The target is an N-acetyltransferase domain-containing protein.

Target sequence: MRLESERIYLRPLCELDAPIILESTMDTEIRYMTGTKSIFSLEQIKTHIAHINNDSSRYDFAICLQSNDEMIGELSILDIDEENKRAGFRISMLSMSLTGKGYGTEAIKIVLSFVFEQLSLNRLQLEVFSHNLRGIRAYEKVGFAKEGTLRQSLFYNDKYSDEIIMAILKSDYKNIL

Starting minibinder: MTAEELLALARKVNRTASKKDYLELEYHYEKFKKENKGKPEYDADIKEVEVYMDFFKFRYLAV

Backbone model:
């Protein structure tokens, strides 16, 4: 399965992506933005990818450049609830240097089309930490709205941050087409 | 809940990333650790469960 836009495409995540993903888990800024406290091994990441690839209940994509096929990020559509027609969403660029170039926004627009048109869901939701201002702004630009705040739910590097719940509805998506 | 059952739940959480299943896992994980404190035969099982719980939390995201 391949989903495309002007500068990027999405393809299924694969075990060969594990070394690049591992490297991104070591970036102190990425770790802070994602609240990641654990240290992962290459084998743990490979095992994770193998497990999720055998599961039709979620979608995991590598974000790749059209120009040279370089992997620049990853995303997941997960926690899918068919009865209530909703899913969770996670996305990250592989480094902070890849942020701020519109790649994340472009990838999210592909996901919105897939979720609302192919999967026929009604709601896509995410959680983002309050200190991740770039992420919050990117989600707002594509139509996500803040719905709630879990105050001081993250303690990281001697600081408290909030966890912000954001979502976009199918009706919101249709209004921005 | 047995160690085998706890691992099965943890692996399900790792696949689905369901928040409902994660909360169920967290409850049983804490109970299992408490009930089996000081039993080294379960150390590997507990560590595997902890890795899956960490992957559930992984990448709440930079864009």

The structures and binding effects described here may be plausible, but all are computed and none is measured.

The first mutant changes the binder's Ala17 to His, Asp54 to Ser, Arg59 to Lys and Val63 to Leu, and predicted binding is reduced. In the starting design, Asp54 hydrogen-bonds to target Ser38 and lies against Phe40, while Ala17 touches target Leu78. Shortening one or enlarging the other could disturb that fit, but the mutant cannot be placed reliably, so this is a guess. The starting design remains the baseline.

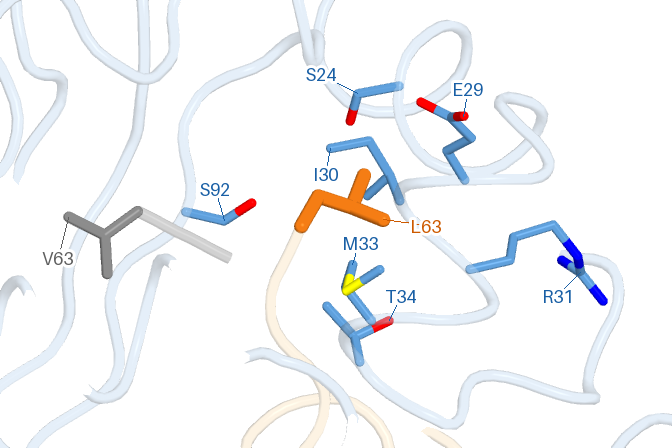
Val63 to Leu is overlaid on the baseline pose near target Ile30, Met33 and Ser92, with the old side chain gray, the new one orange and target residues blue. Here and below, any dashes link polar atoms that lie close in one sampled model; the text goes by what most predictions agree on, which may be fewer bonds.

Phe56 to Asp with Leu61 to Trp also gives lower predicted affinity. Phe56, in the binder's third helix, bonds to target Arg90 through its backbone, and Leu61 in the following loop only grazes the target. With no dependable model of the new complex, contacts cannot explain the loss.

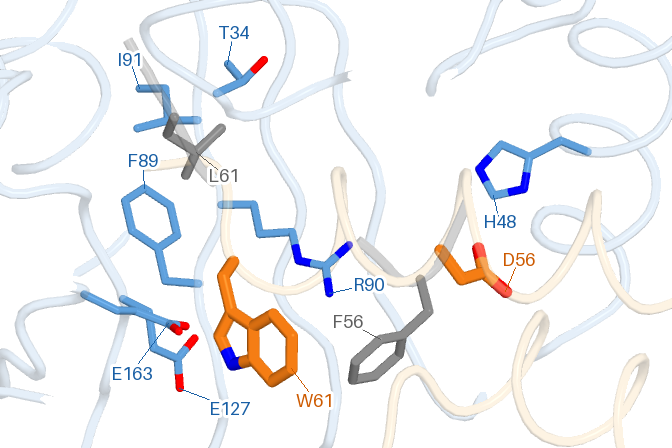
Leu61 to Trp and Phe56 to Asp are overlaid on the baseline pose near target His48, Arg90 and Glu127.

With Arg15 to Pro and Thr16 to Trp in the first helix, the modelled interaction gets weaker. Proline cannot keep Arg15's salt bridge to target Asp55, and it may distort the backbone that Thr16 uses to bond to target Asp79. Where this mutant would sit is uncertain.

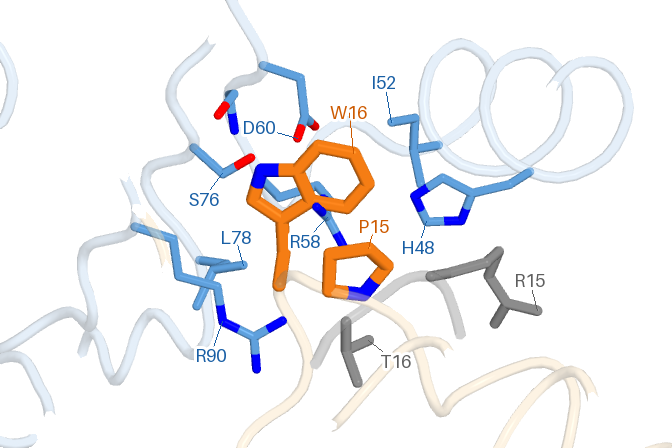
Arg15 to Pro and Thr16 to Trp are overlaid on the baseline pose beside target His48, Arg58 and Leu78.

Next come Asn14 to Ile and Arg59 to Met, and predicted binding is greatly improved. The binder shifts on the target. Asn14 had bonded to target His48 and Arg58, whereas Ile14 leans on Gln44 and bonds to His48 through its backbone. Met59, replacing a hardly engaged arginine, lies against target His48 and makes a backbone hydrogen bond to Arg90. Removing a positive charge near Arg90 might ease the shift, but neither mutation is tested alone. This becomes the baseline.

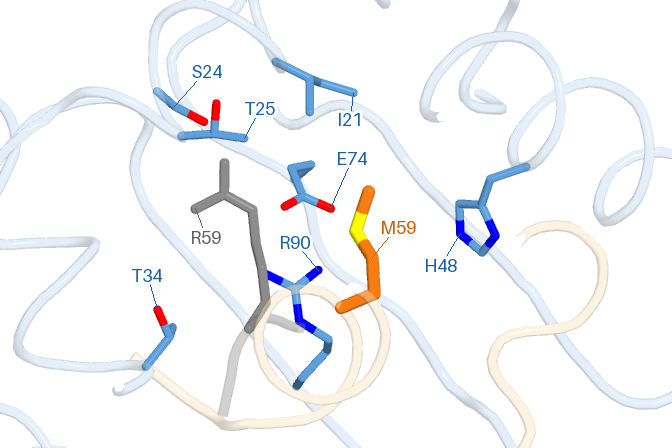
Arg59 to Met is shown with target His48, Glu74 and Arg90.

Adding Arg15 to Gln and Leu61 to Lys makes predicted affinity higher again. Gln15 keeps the contact with target His51 and adds a backbone bond to His48. Lys61 still touches target Thr34 and Phe129, as leucine did, but also forms salt bridges with Glu127 and Glu163. A greasy stem ending in a positive charge seems well suited to this patch. Both mutations are carried forward.

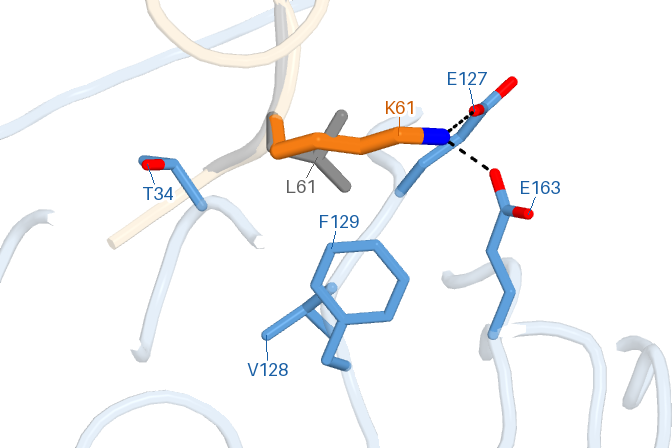
Leu61 to Lys is shown among target Thr34, Glu127, Phe129 and Glu163.

Combining Lys19 to Arg, Phe58 to Glu, Met59 to Glu and Lys61 to Gln makes the modelled interaction much weaker. No trustworthy placement emerges, but the baseline suggests reasons. Phe58 nestles among target Thr25, Ile30, Thr34 and Phe40, probably a poor home for a carboxylate, and neutral Gln61 cannot reproduce lysine's salt bridges.

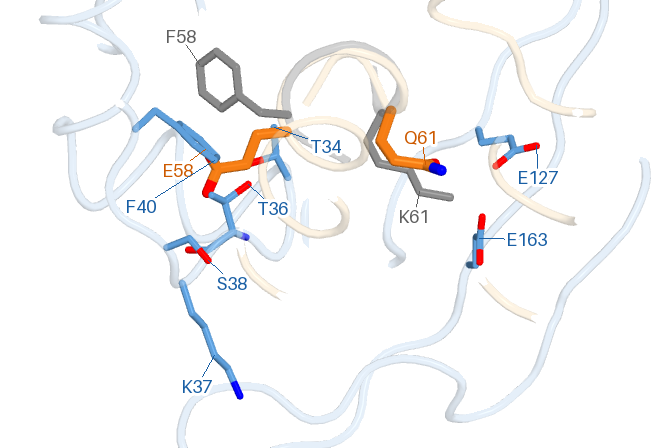
Phe58 to Glu and Lys61 to Gln are overlaid on the baseline pose near target Phe40, Glu127 and Glu163.

Ile14 to Gln with Val63 to Met reduces predicted binding. Gln14 gains a hydrogen bond to target Gln44 but gives up contact with Thr47. At the binder's C-terminus, Met63 reaches target Ile30 and Met93 in place of Met33 and loses the backbone bond to Tyr139. The longer side chain may pull the terminus out of position.

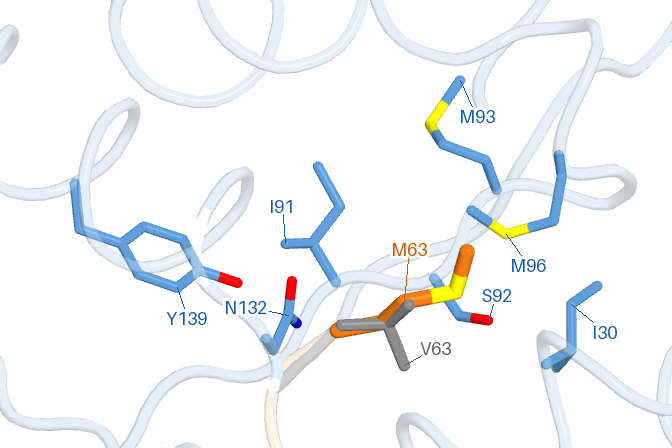
Val63 to Met is shown with target Ile30, Ser92, Met93 and Tyr139.

Predicted affinity is also lower when Ile14 to Gln is paired with Lys61 to Arg. Arg61 keeps the salt bridges to target Glu127 and Glu163 and touches more of the surrounding surface, so its contacts show no obvious defect. Gln14 again loses target Thr47 and is the shared suspect, although it is never isolated.

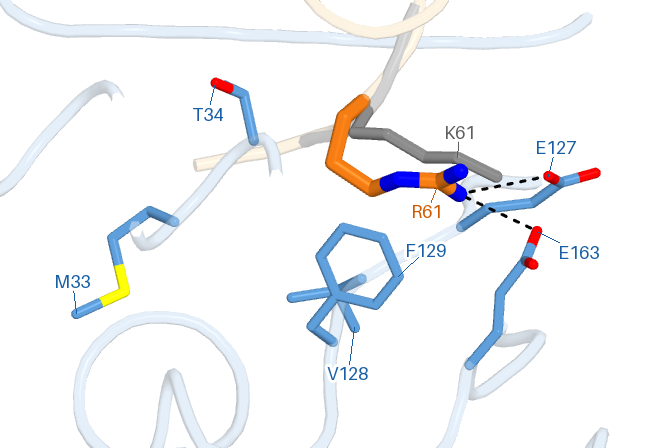
Lys61 to Arg is shown with target Glu127, Val128, Phe129 and Glu163.

With Glu4 to Ala, Ile14 to Asn, Ser18 to Arg and Met59 to Lys, the modelled interaction gets stronger. The restored Asn14 now hydrogen-bonds to both the backbone and side chain of target Gln44. Arg18 turns a nearly idle loop position into a salt bridge with target Asp55. Lys59 stays against target His48 and pairs with Glu74, which may offset the nearby positive charge of Arg90. Position 4 makes no lasting contact either way. All four mutations enter the baseline together.

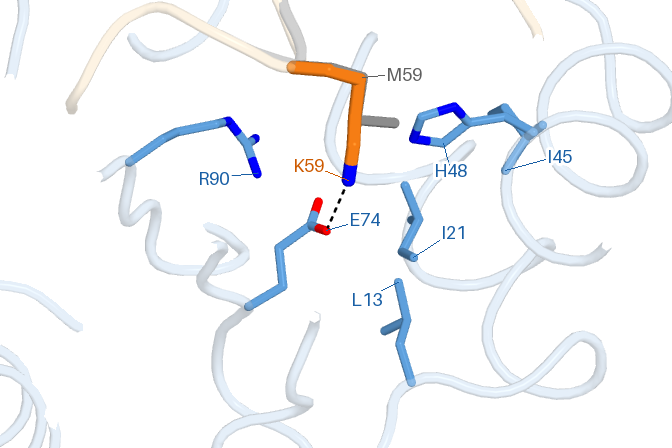
Met59 to Lys is shown near target His48, Glu74 and Arg90.

Gln15 to Met, Thr16 to Ser, Val51 to Leu and Ala62 to Ile together reduce predicted binding sharply. Ser16 loses threonine's contact with target His51, Met15 adds target Thr47, and Leu51 trades target Ser38 for Gln44. Ile62 touches more of the target but loses the backbone pairing with Glu127, while neighbouring Val63 loses its bonds to target Asn132 and Tyr139. A branched residue at 62 plausibly pries the tail away.

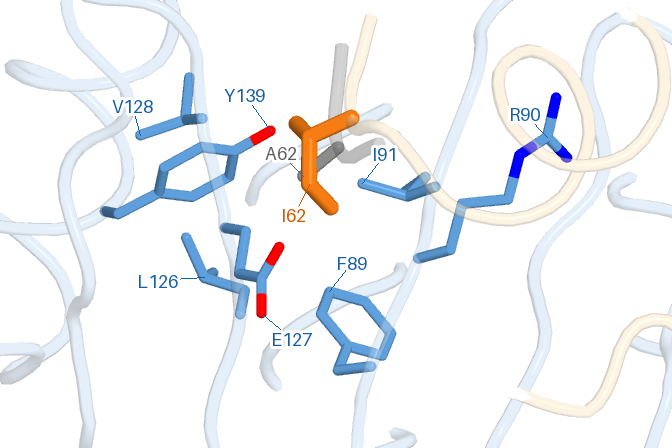
Ala62 to Ile is shown among target Phe89, Leu126, Glu127 and Tyr139.

For Ala17 to Gln with Lys59 to Asp, predicted affinity is lower. Gln17 gains contacts with target His48 and Arg58. Asp59 reverses the charge pairing, forming a salt bridge with target Arg90 while sitting close to acidic Glu74. It also hydrogen-bonds to target His48 where lysine lay against the ring. Repulsion and the lost packing may outweigh the new bonds.

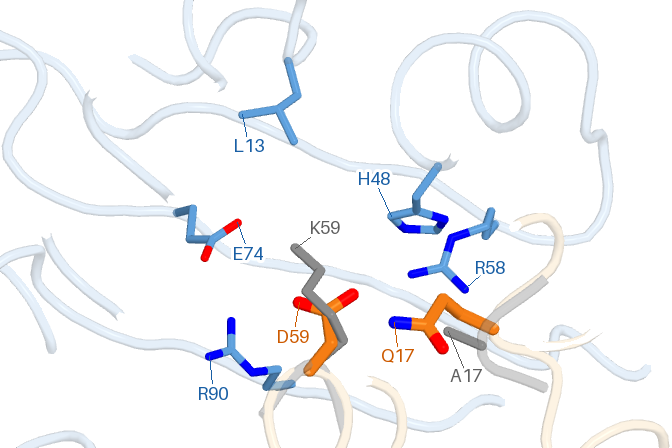
Lys59 to Asp and Ala17 to Gln are shown with target His48, Arg58, Glu74 and Arg90.

The mutant carrying Gln15 to His, Lys57 to Tyr, Lys59 to Trp and Lys61 to Trp has a far weaker modelled interaction. The rings add surface contact, and His15 bonds to target Asp55. However, the salt bridges from positions 59 and 61 to target Glu74, Glu127 and Glu163 disappear, and binder Asn14 loses part of its hydrogen bonding. Aromatic bulk appears to be a poor exchange for those polar contacts.

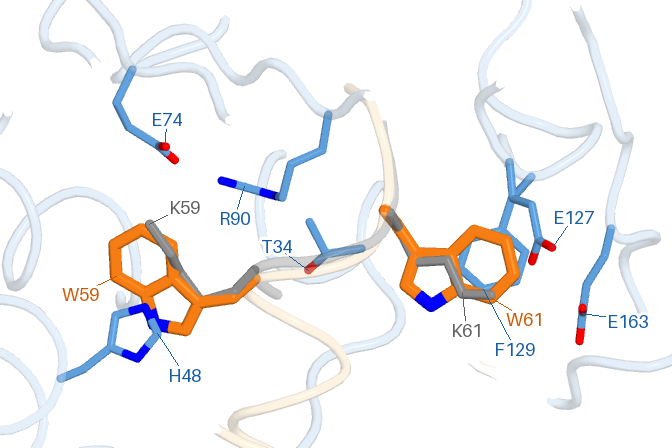
Lys59 to Trp and Lys61 to Trp are shown with target His48, Glu74, Glu127 and Glu163.

Asn14 to Ser with Ala17 to Tyr leaves predicted binding greatly reduced. Ser14 no longer bonds to target Gln44 or His48, and Tyr17 now engages His48. Binder Gln15 and Thr16 also lose their backbone bonds to the target. Either the shorter serine or the intruding ring could be unseating this end of the first helix.

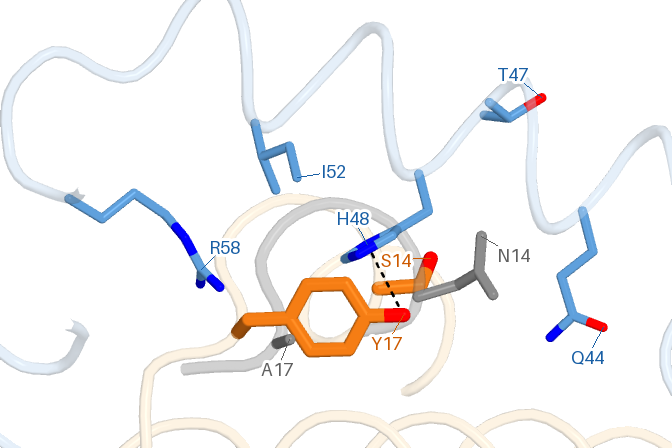
Asn14 to Ser and Ala17 to Tyr are shown beside target Gln44, His48 and Arg58.

After Phe58 to Tyr and Ala62 to Ser, predicted binding is essentially unchanged. Tyr58 keeps most of the ring's contacts and bonds to target Glu74, though it leaves Ile30. Ser62 preserves the backbone pairing with target Glu127 and adds a bond to Ile91, while Val63 loses its bond to target Asn132. These trades seem to cancel, and the baseline stays as it is.

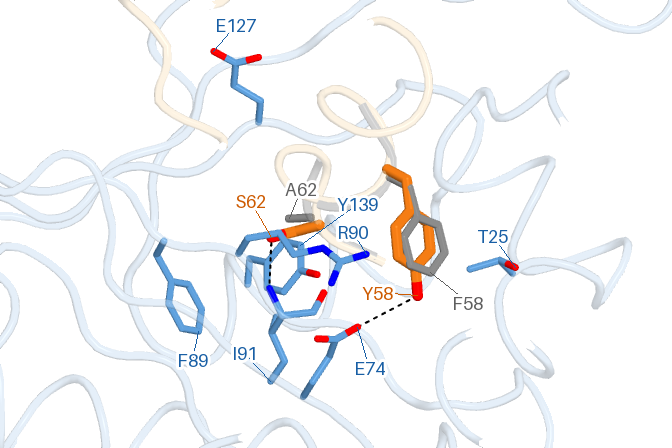
Phe58 to Tyr and Ala62 to Ser are shown with target Glu74, Ile91, Glu127 and Tyr139.

Gln15 to Arg, Lys59 to Tyr, Ala62 to Asn and Val63 to Phe give much lower predicted affinity. Arg15 keeps glutamine's contacts, and Asn62 adds hydrogen bonds. Tyr59, however, replaces the salt bridge to target Glu74 with a hydrogen bond. Phe63 spreads toward target Met93 and Met96 and loses its backbone bonds to Asn132, Arg134 and Tyr139. The losses at 59 and 63 are the likelier causes.

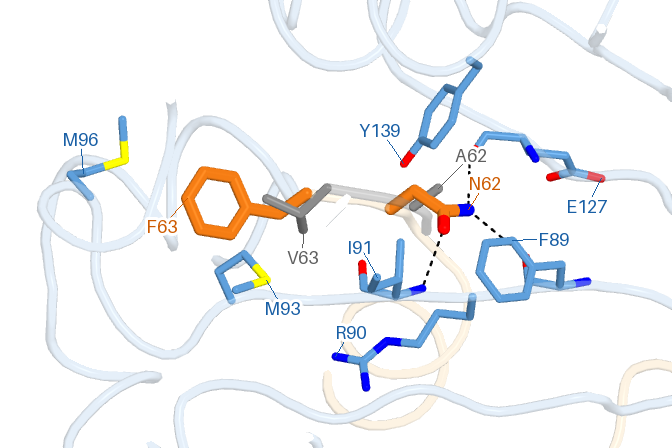
Val63 to Phe and Ala62 to Asn are shown among target Ile91, Met93, Met96 and Tyr139.

With Gln15 to Gly and Lys61 to Ile, the modelled interaction becomes much weaker. Gly15 gives up the contacts with target His48 and His51 and may loosen the helix. Ile61 cannot pair with the target's glutamates and instead lies by its Ile30, Thr34 and Ser92. The whole binder shifts, and Asn14 loses its hold on target Gln44.

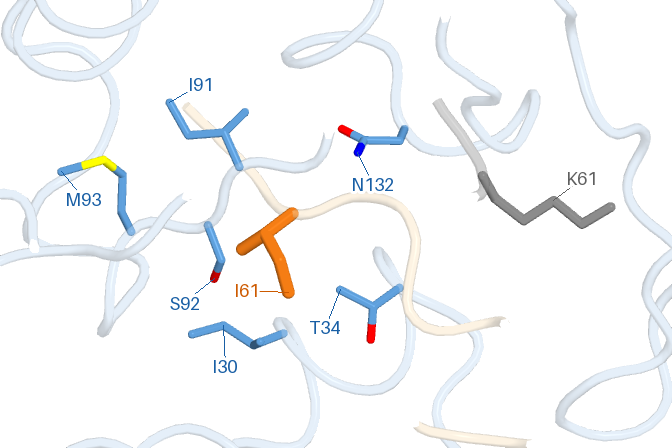
Lys61 to Ile is shown near target Ile30, Thr34 and Ser92, with the old binder overlaid on the new pose.

The best design overall is the baseline established by Glu4 to Ala, Ile14 to Asn, Ser18 to Arg and Met59 to Lys. It differs from the start by Ala4, Gln15, Arg18, Lys59 and Lys61. Its predicted binding is greatly improved, and its interface is modelled with confidence.

Final sequence: MTAAELLALARKVNQTARKKDYLELEYHYEKFKKENKGKPEYDADIKEVEVYMDFFKFKYKAV

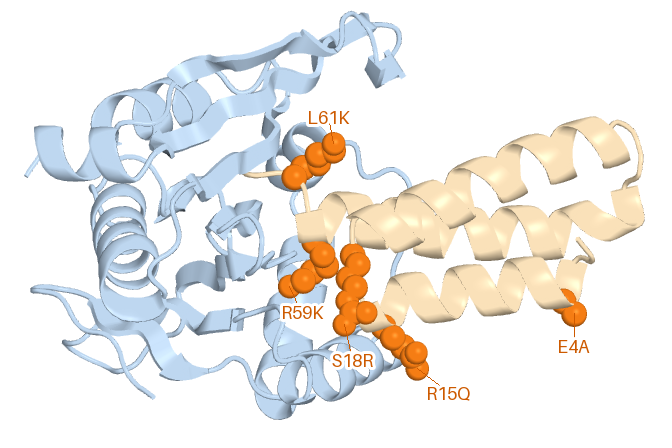
The whole final complex shows the target in pale blue and the binder in pale orange, with side chains that differ from the start as orange spheres.

The predictions favor positive side chains that reach this target's acidic residues: binder Arg18 to Asp55, Lys19 to Glu127, Lys59 to Glu74, and Lys61 to Glu127 and Glu163. They also favor a hydrophobic face on the third helix, with Val51, Phe55 and Phe58 around target Phe40 and Asp54 bonding to target Ser38 alongside. Tyrosine appears tolerated at 58. In the first helix, Asn14, Gln15 and Thr16 hold hydrogen bonds to target Gln44, His48 and Arg58. The tail does best with small residues, Ala or Ser at 62 and Val at 63, which seem to let its backbone bond to the target.

Since the mutations come in groups, what to avoid is an inference too. The predictions disfavor acids at 58 or 59, aromatics at 59 or 61, loss of the charge at 61, very small residues at 14 to 16, and bulk at 17, 62 or 63. Extra surface contact tends not to pay here when it costs a salt bridge or a backbone hydrogen bond.